The target is the ascorbate-specific PTS system EIIA component of Erysipelothrix sp., or possibly one domain of it: MLLEKIIDGGLYQFIDTEVTSWEEAIKISCEPLVREGIVDETYAQQLIDQVNEHGPYIVLLPNLAMPHTSQNAQGVTDTAIAFTRFKKPVSFTPGDETKDAQVFFTLAAANETKHLENMAGLFEMLSEEDTLSQVMEAQNLGDLQNIVATLKKHLI

The starting design is a minibinder of 63 residues: QSPPERFEREIKVALKIVEVNKIAKKDKKAAIKILDQLEKEGYDEFKLISKLKEKYKKEIENQ

Predicted starting complex, target first:
């Protein structure tokens, strides 16, 4: 399941510092993908450029963003999702709290089929009873591990 | 398609797959029929629908 893959791959982080710009938040959210060699250091700026051009379309649900670009991305060598939780909600649009996000699922796609499988896996996970709220409230690795354990019990 | 429009399409396809997978937990043959219909409606541009259909066909054959 997707959240277990995120944990096992070390593709998660909890940010204890205050982040005051959405551009910085995107850069930080990409760091696990850069560290694991999934994307290069140019990927975050490519995401920032897309938000500048098209607006904050990456804010998918209240308090949840999914930074990504699906075509012509430079420096992407694998397909993965990383999880980042910021200390406070990050504002994408001043004065519009519907575009705030504290939880980021940052996507990299080198394979379109695998990319859609990962998106479906993410949405299936978040559709399970109470899982969305548990993800939004998670404060540490132990909380993520508890969510995985609960989901595995429901799959049996 | 602009990046927002493509993202909206990807979300739509992913949510249809979630619904099919939930049906397949109880009835894989019903899930395959829905996947056939999604192929006819043009949702298999990334080969995910056909890949999933073959998966459920093999699972039926093995059980």
């Amino acid at each position: 399941m997707l959240l277990e893959k995120i944990i096992d791959g070390g593709l998660y982080q909890f940010i204890d510092t205050e982040v005051t710009s959405w551009e910085e938040a995107i850069k930080i959210s990409c760091e696990p993908l850069v560290r694991e060699g999934i994307v290069d250091e140019t990927y975050a700026q490519q995401l920032i450029d897309q938000v500048n051009e098209h607006g904050p379309y990456i804010v998918l649900l209240p308090n949840l963003a999914m930074p990504h670009t699906s075509q012509n991305a430079q420096g992407v060598t694998d397909t993965a999702i990383a999880f980042t939780r910021f200390k406070k909600p990050v504002s994408f649009t001043p004065g519009d709290e519907t575009k705030d996000a504290q939880v980021f699922f940052t996507l990299a796609a080198a394979n379109e089929t695998k990319h859609l499988e990962n998106m479906a896996g993410l949405f299936e996970m978040l559709s399970e009873e109470d899982t969305l709220s548990q993800v939004m409230e998670a404060q540490n690795l132990g909380d993520l591990q508890n969510i995985v354990a609960t989901l595995k019990k429901h799959l049996i | 398609q602009s990046p927002p429009e493509r993202f909206e399409r990807e979300i739509k396809v992913a949510l249809k797959i979630v619904e099919v997978n939930k049906i397949a937990k109880k009835d894989k043959k019903a899930a395959i029929k829905i996947l056939d219909q999604l192929e006819k409606e043009g949702y298999d541009e990334f080969k995910l629908i056909s890949k999933l259909k073959e998966k459920y066909k093999k699972e039926i054959e093995n059980q």

The site has a helical part, where target L116, M119, A120 and F123 form a nonpolar surface bordered by E112, E117 and E124, and a neighboring part built largely from loops, including H54, Y57, L60, M66, H68 and S70. The binder lays helix 1 across both, with additional contacts from its N-terminal loop, the loop carrying F46, and helix 3. All structures and binding changes here are computed, and none is confirmed by measurement. Each step edits the best design so far, called the reference, and is compared with it.

Step 1 is F7T+K51F. In helix 1, F7 rests against target Y57, L60, M66, H68 and M119; in helix 3, K51 forms a salt bridge with target E117. The predicted outcome is a loss of binding. The binder shifts position, with T7 only grazing the target and F51 meeting target L116, E117 and A120. Threonine is probably too small to replace the ring.

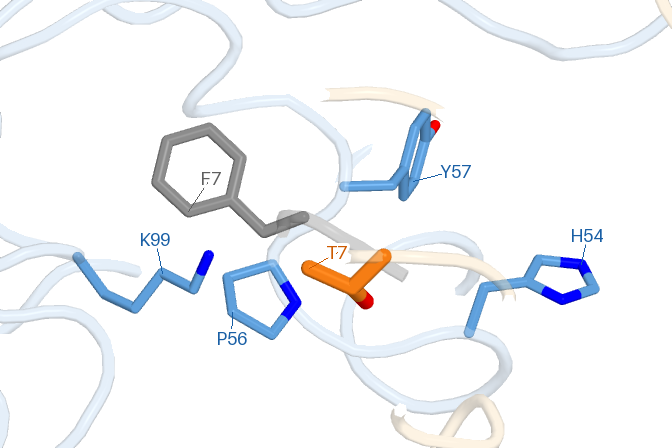
F7T near target H54, P56, Y57 and K99, with the old binder laid onto the new pose, the old side chain gray, the new one orange and target residues blue. The close-ups each come from a single predicted structure, whose polar contacts are dashed; the text follows the consensus of the predictions, so the two can differ.

Step 2, P4V+F46M, changes two loop residues. P4 touches target H54 and Y57, while F46 touches target E112 and L116 and hydrogen-bonds to T113 through its backbone. In this variant, the modelled interaction is greatly weakened. Both replacements keep those partners, so the contacts explain little, although valine and methionine are more flexible than the residues they replace.

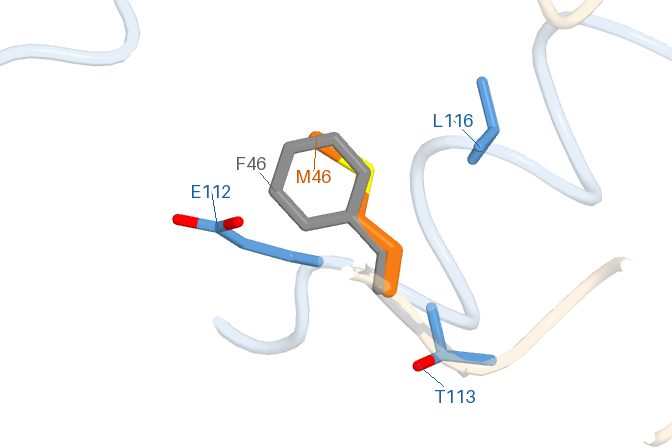
F46M beside target E112, T113 and L116.

Step 3 is A14W+L48F. A14, in helix 1, faces target M119, A120 and F123; L48, in helix 3, meets target T113, L116 and E117. This pair is predicted to weaken binding sharply. No reliable bound arrangement emerges, possibly because tryptophan cannot fit where a methyl group already reaches the target.

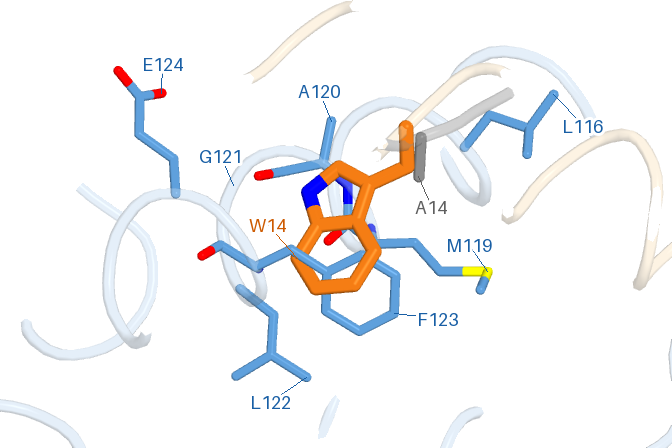
A14W, laid onto the earlier design's pose, among target L116, M119, A120 and F123.

Step 4, F7W+F46W, enlarges the ring lying on target Y57, L60 and their neighbors, and the ring on target E112 and L116. The mutant is expected to bind less avidly than the reference. W7 gains a hydrogen bond to the backbone of target Y57 but loses L60, while W46 keeps the old partners. The larger rings may fit less closely.

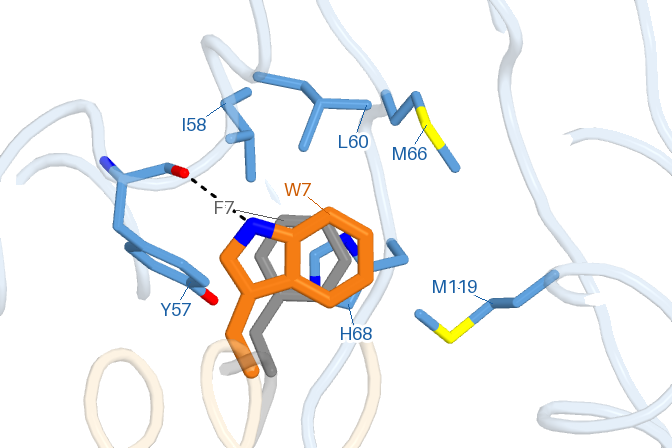
F7W among target Y57, L60, M66, H68 and M119.

Step 5 is P4T+R6Y. P4 lies on target H54 and Y57, and R6, in helix 1, hydrogen-bonds to target S70 and pairs with E112. The computed outcome is a loss of binding. T4 retains only target Y57, while Y6 touches target S70 and Q71 and hydrogen-bonds to E112. That neutral bond may not repay the lost salt bridge and histidine contact.

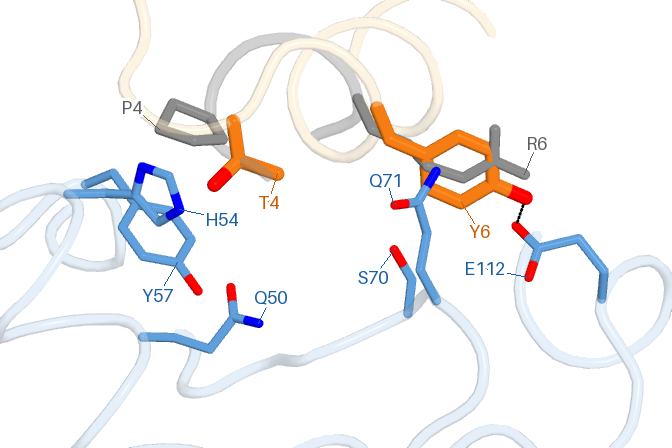
P4T+R6Y with target H54, Y57, S70, Q71 and E112.

Step 6, R6W+I11V, replaces the arginine bonded to target S70 and E112 and shortens a helix 1 residue touching target L60 and F123. In this variant, the predicted interaction is strengthened, and it becomes the reference. W6 lies against target Y57, H68, T69 and S70, and V11 keeps F123. Binder Q1 now reaches target N52, H54 and G55, while binder F7 loses M66 and M119. Broad indole packing plausibly outweighs the salt bridge, though the two edits cannot be separated.

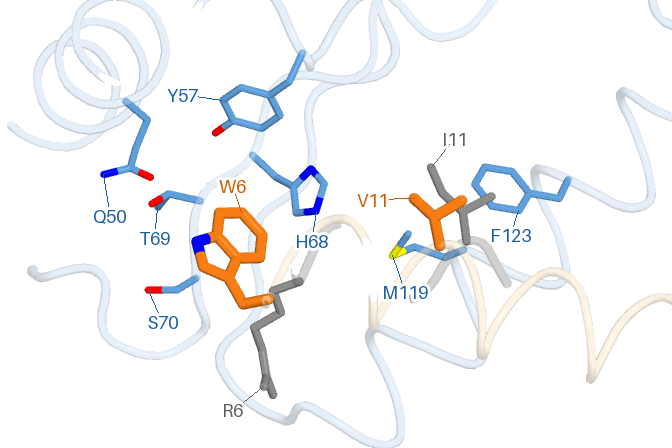
R6W+I11V with target Y57, H68, T69, S70 and F123.

Step 7 is W6Y+F7L, which shrinks the adjacent rings that share target Y57 and H68. The pair is predicted to weaken binding severely. The variant cannot be placed on the target with confidence, which suggests that these rings together anchor this end of helix 1.

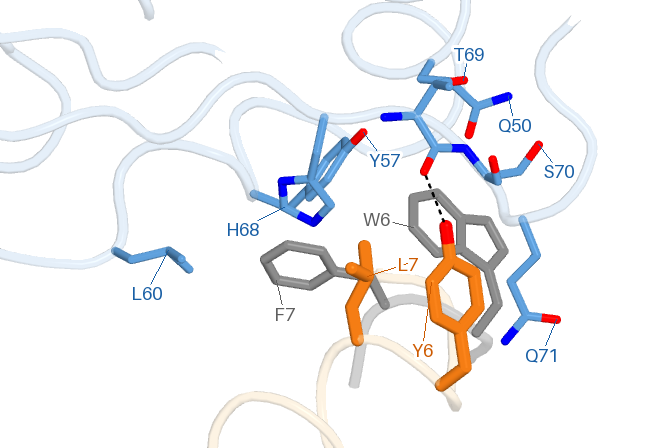
W6Y+F7L near target Y57, L60, H68 and S70.

Step 8, P4Q+W6Q, puts glutamines in place of the proline on target H54 and Y57 and the tryptophan on target Y57 and H68 through S70. The mutant is expected to bind far less avidly than the reference. Q4 keeps only target Y57, Q6 merely brushes Q71, and binder Q1 loses its contacts. Flexible amides seem to be poor substitutes for rings here.

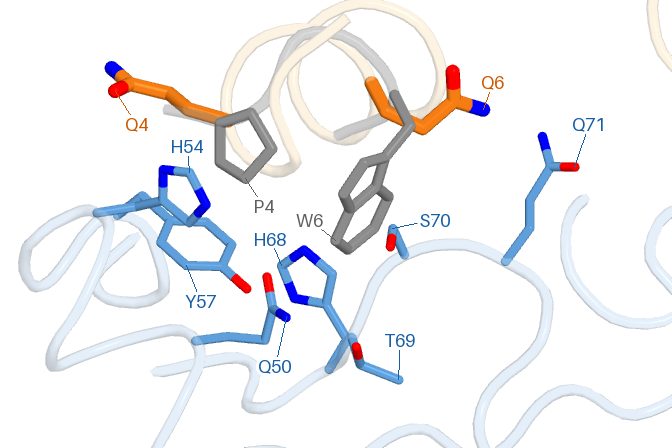
P4Q+W6Q with target H54, Y57, H68, S70 and Q71.

Step 9 is A14G+L48F, removing the methyl group that faces target M119, A120 and F123 and enlarging the leucine on target T113, L116 and E117. The predicted outcome is a loss of binding. F48 keeps the same partners, but G14 makes little contact. Glycine may leave a gap, and it also tends to destabilize helices.

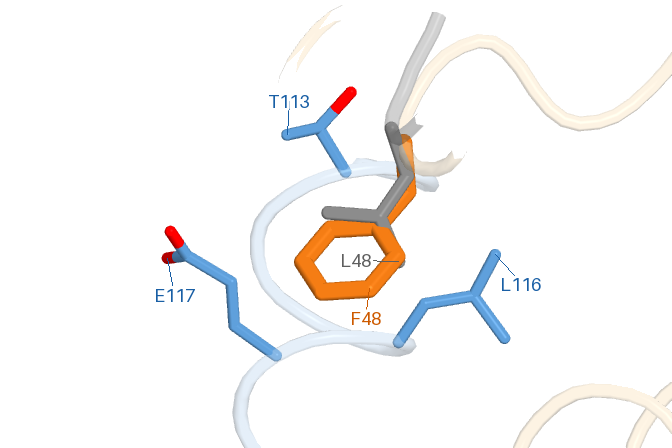
L48F against target T113, L116 and E117.

Step 10, F7V+L48F, combines the same edit beside target L116 with replacement of the ring on target Y57, L60 and H68. In this variant, the modelled interaction is weakened. V7 reaches only target Y57, and binder Q1 loses its hold. Valine's short reach is a likely cause, though L48F, never tried alone, may contribute.

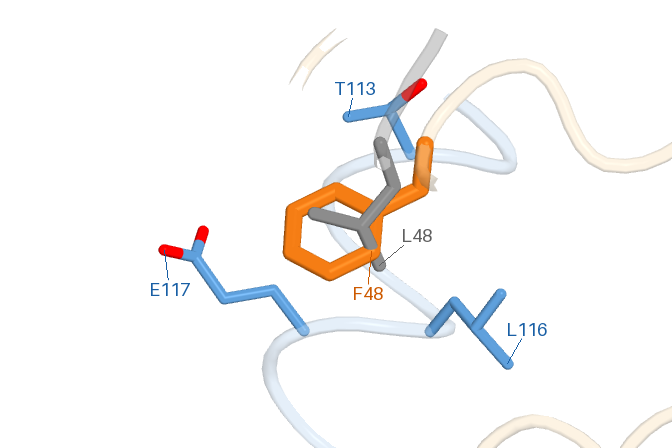
L48F with target T113, L116 and E117.

Step 11 is A14L+L15W. Both helix 1 residues touch target F123, and A14 also meets M119 and A120. The pair is predicted to weaken binding. Each replacement keeps its partners, but binder E10 loses target M119, and binder I17 and V18 lose target A120. The added bulk may prop the helix away from the surface.

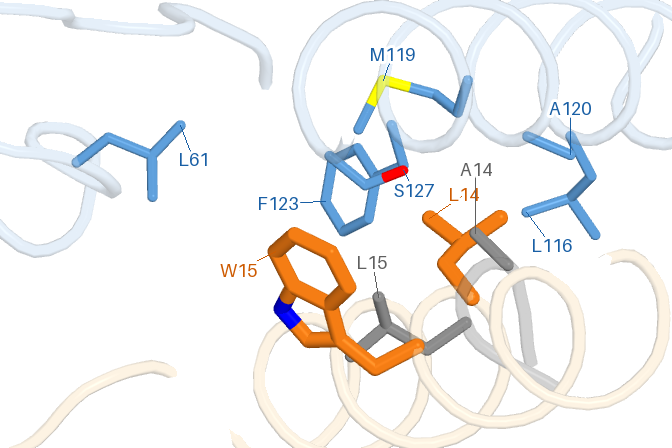
A14L+L15W facing target M119, A120 and F123.

Step 12 is E10T+F46Y. E10, in helix 1, hydrogen-bonds to target H68 and H115 and touches L116 and M119, despite the like charge of target E112 nearby; F46 lies on target E112 and L116. The mutant is expected to bind much less avidly than the reference. T10 scarcely reaches the target, and Y46 trades target L116 for T113. The lost histidine bonds probably matter more than any relief of charge repulsion.

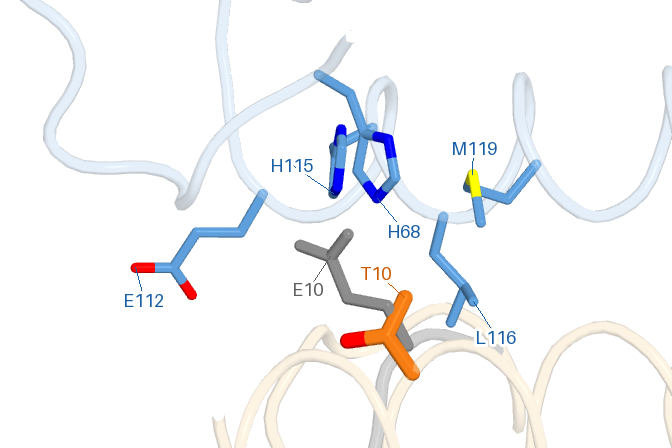
E10T near target H68, E112, H115, L116 and M119.

Step 13, W6L+A14M, replaces the indole on target Y57 and H68 through S70 and lengthens the alanine facing target M119, A120 and F123. The computed outcome is a large loss of binding. M14 keeps those partners, but L6 makes no lasting contact and binder Q1 disengages. Nonpolar character alone is apparently insufficient at binder position 6.

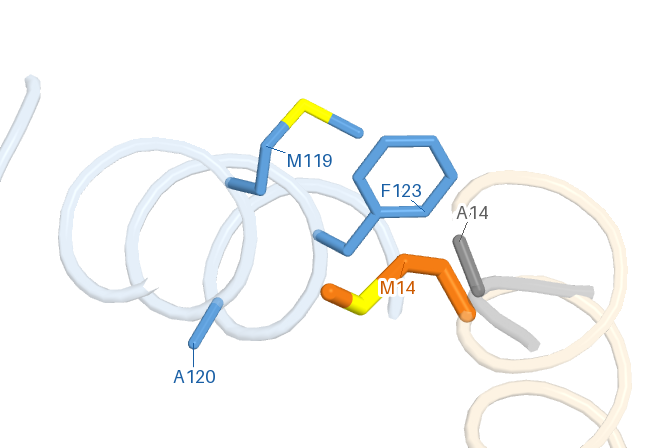
A14M with target M119, A120 and F123, the old binder laid onto the new pose.

Step 14 is L15K+F46M, changing the leucine on target F123 and the ring on target E112 and L116. In this variant, the predicted interaction is weakened. Both replacements keep their partners, although binder A14 loses target A120. The contacts offer little explanation, but a charged lysine may suit the nonpolar patch less well.

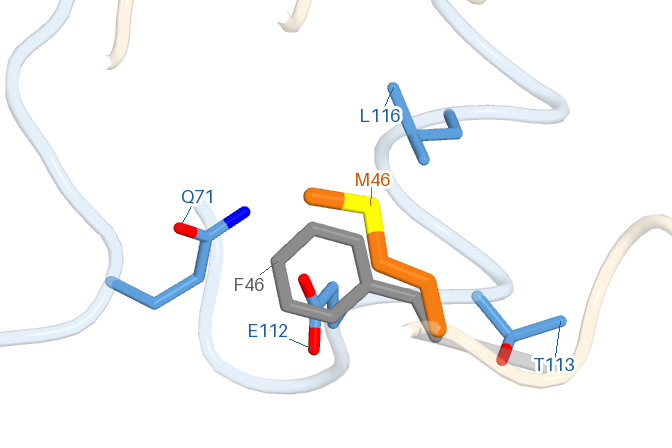
F46M near target Q71, E112, T113 and L116.

Step 15, V11I+F46M, restores the original isoleucine beside target F123 and replaces the ring on target E112 and L116. The pair is predicted to weaken binding. I11 touches target F123 just as valine does, while M46 loses steady contact and binder E45 approaches the like-charged target E112. The rearranged loop is a plausible cause, so the preference at binder position 11 remains open.

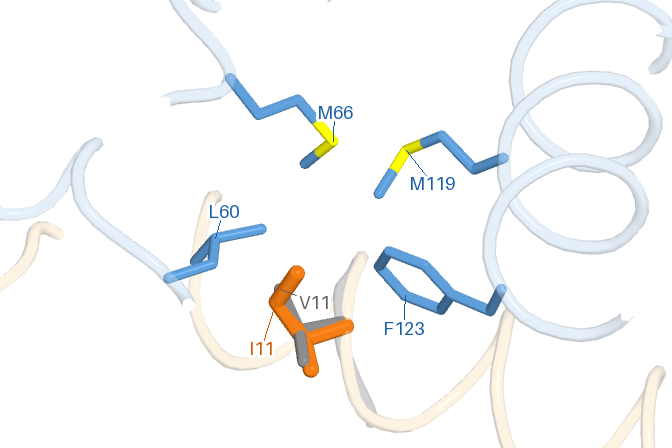
V11I near target L60, M66, M119 and F123.

Step 16 is Q1M+W6Q. In the N-terminal loop, Q1 hydrogen-bonds to the backbone of target N52 and touches H54 and G55; W6 covers target Y57 and H68 through S70. The mutant is expected to bind less avidly than the reference. M1 has no settled contact, and Q6 keeps only target S70. The predicted loss is smaller than with P4Q+W6Q, hinting that P4 matters more than Q1.

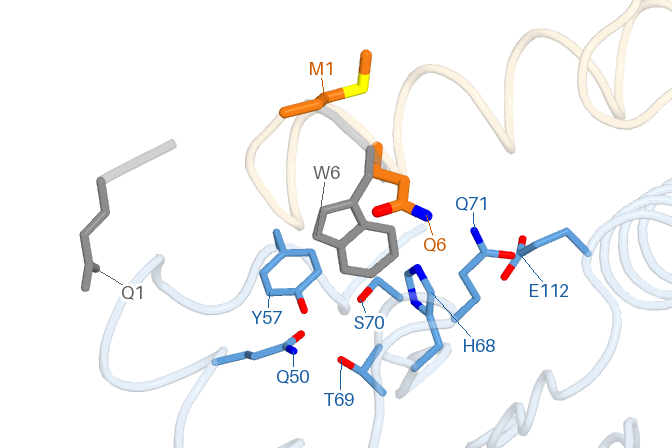
Q1M+W6Q with target Y57, H68, T69 and S70.

Step 17, P4A+F7L, alters the proline on target H54 and Y57 and the ring on target Y57, L60 and H68. The predicted outcome is a large loss of binding. L7 keeps the ring's partners, but A4 loses target H54 and binder Q1 disengages. Proline may help shape the terminal loop, and leucine may fill the space less fully than phenylalanine.

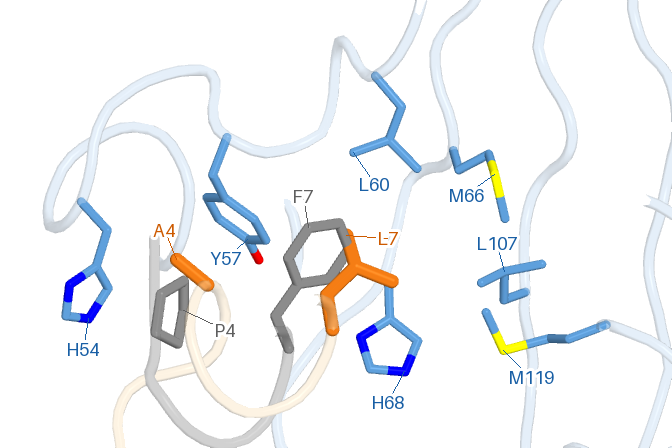
P4A+F7L with target H54, Y57, L60 and H68.

Step 18 is Q1S+K51I. Q1 contacts target N52, H54 and G55, and K51 forms its salt bridge with target E117. In this variant, the modelled interaction is strengthened, and it becomes the reference. S1 touches target H54 and hydrogen-bonds to its backbone, I51 only skims target T113, and binder I17 gains target L116. The salt bridge appears dispensable, but the contacts do not reveal which edit brings the gain.

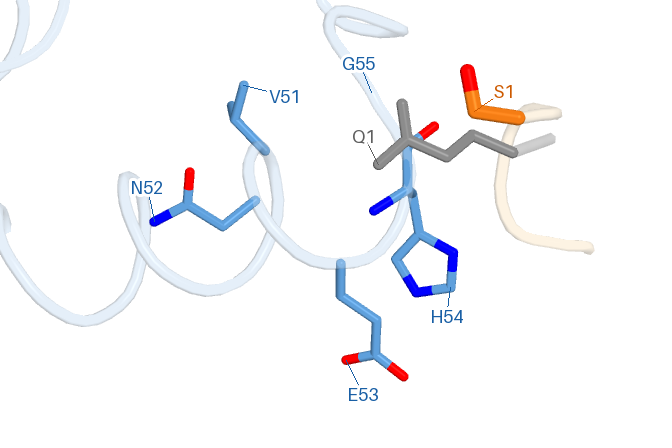
Q1S beside target N52, H54 and G55.

Step 19, V13Q+F46M, changes a helix 1 valine on target L116 and the loop ring on target E112 and L116. The pair is predicted to weaken binding greatly. Q13 still touches target L116, whereas M46 has no stable contact. Losing the ring while placing an amide beside the leucine probably leaves that nonpolar surface poorly covered.

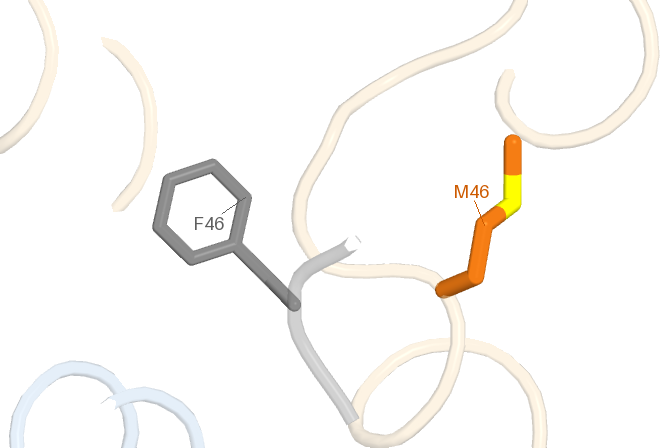
F46M, with the old binder laid onto the new pose.

The best design comes from step 18 and carries Q1S+R6W+I11V+K51I. Its interface is modelled with confidence, and it is predicted to bind far better than the starting design.

Its sequence is: SSPPEWFEREVKVALKIVEVNKIAKKDKKAAIKILDQLEKEGYDEFKLISILKEKYKKEIENQ

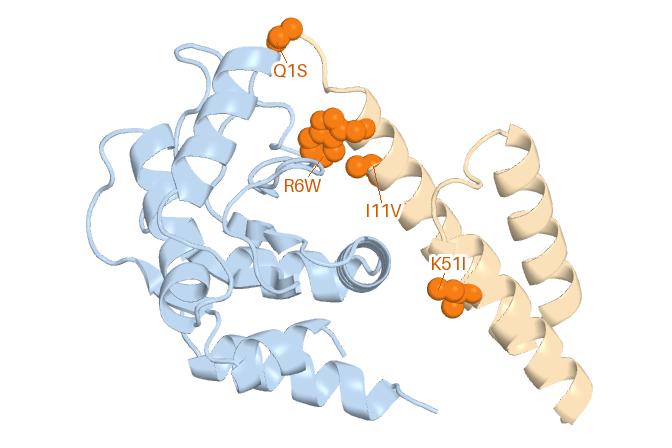
The final complex, with the target pale blue, the binder pale orange and side chains that differ from the start as orange spheres.

Because every step pairs two edits, the preferences of individual positions are inferences. Against the target's loops, the predictions favor a binder with proline at position 4 beside target H54 and Y57, tryptophan at 6 across target Y57 and H68 through S70, and phenylalanine at 7 reaching target L60. Glutamate at 10 links target H68 and H115. Serine at 1 offers a hydrogen bond to the target backbone.

Against the target's helical surface, the predictions favor close nonpolar packing: alanine at binder position 14, with V11, V13, L15, I17 and V18 around it, and binder F46 and L48 covering target L116. The salt bridges from binder positions 6 and 51 can be given up. The changes to avoid are shrinking the rings at 6 and 7, replacing P4 or F46, shortening E10, putting glycine or a bulky residue at 14, enlarging L48, and bringing polar side chains onto target L116 or F123.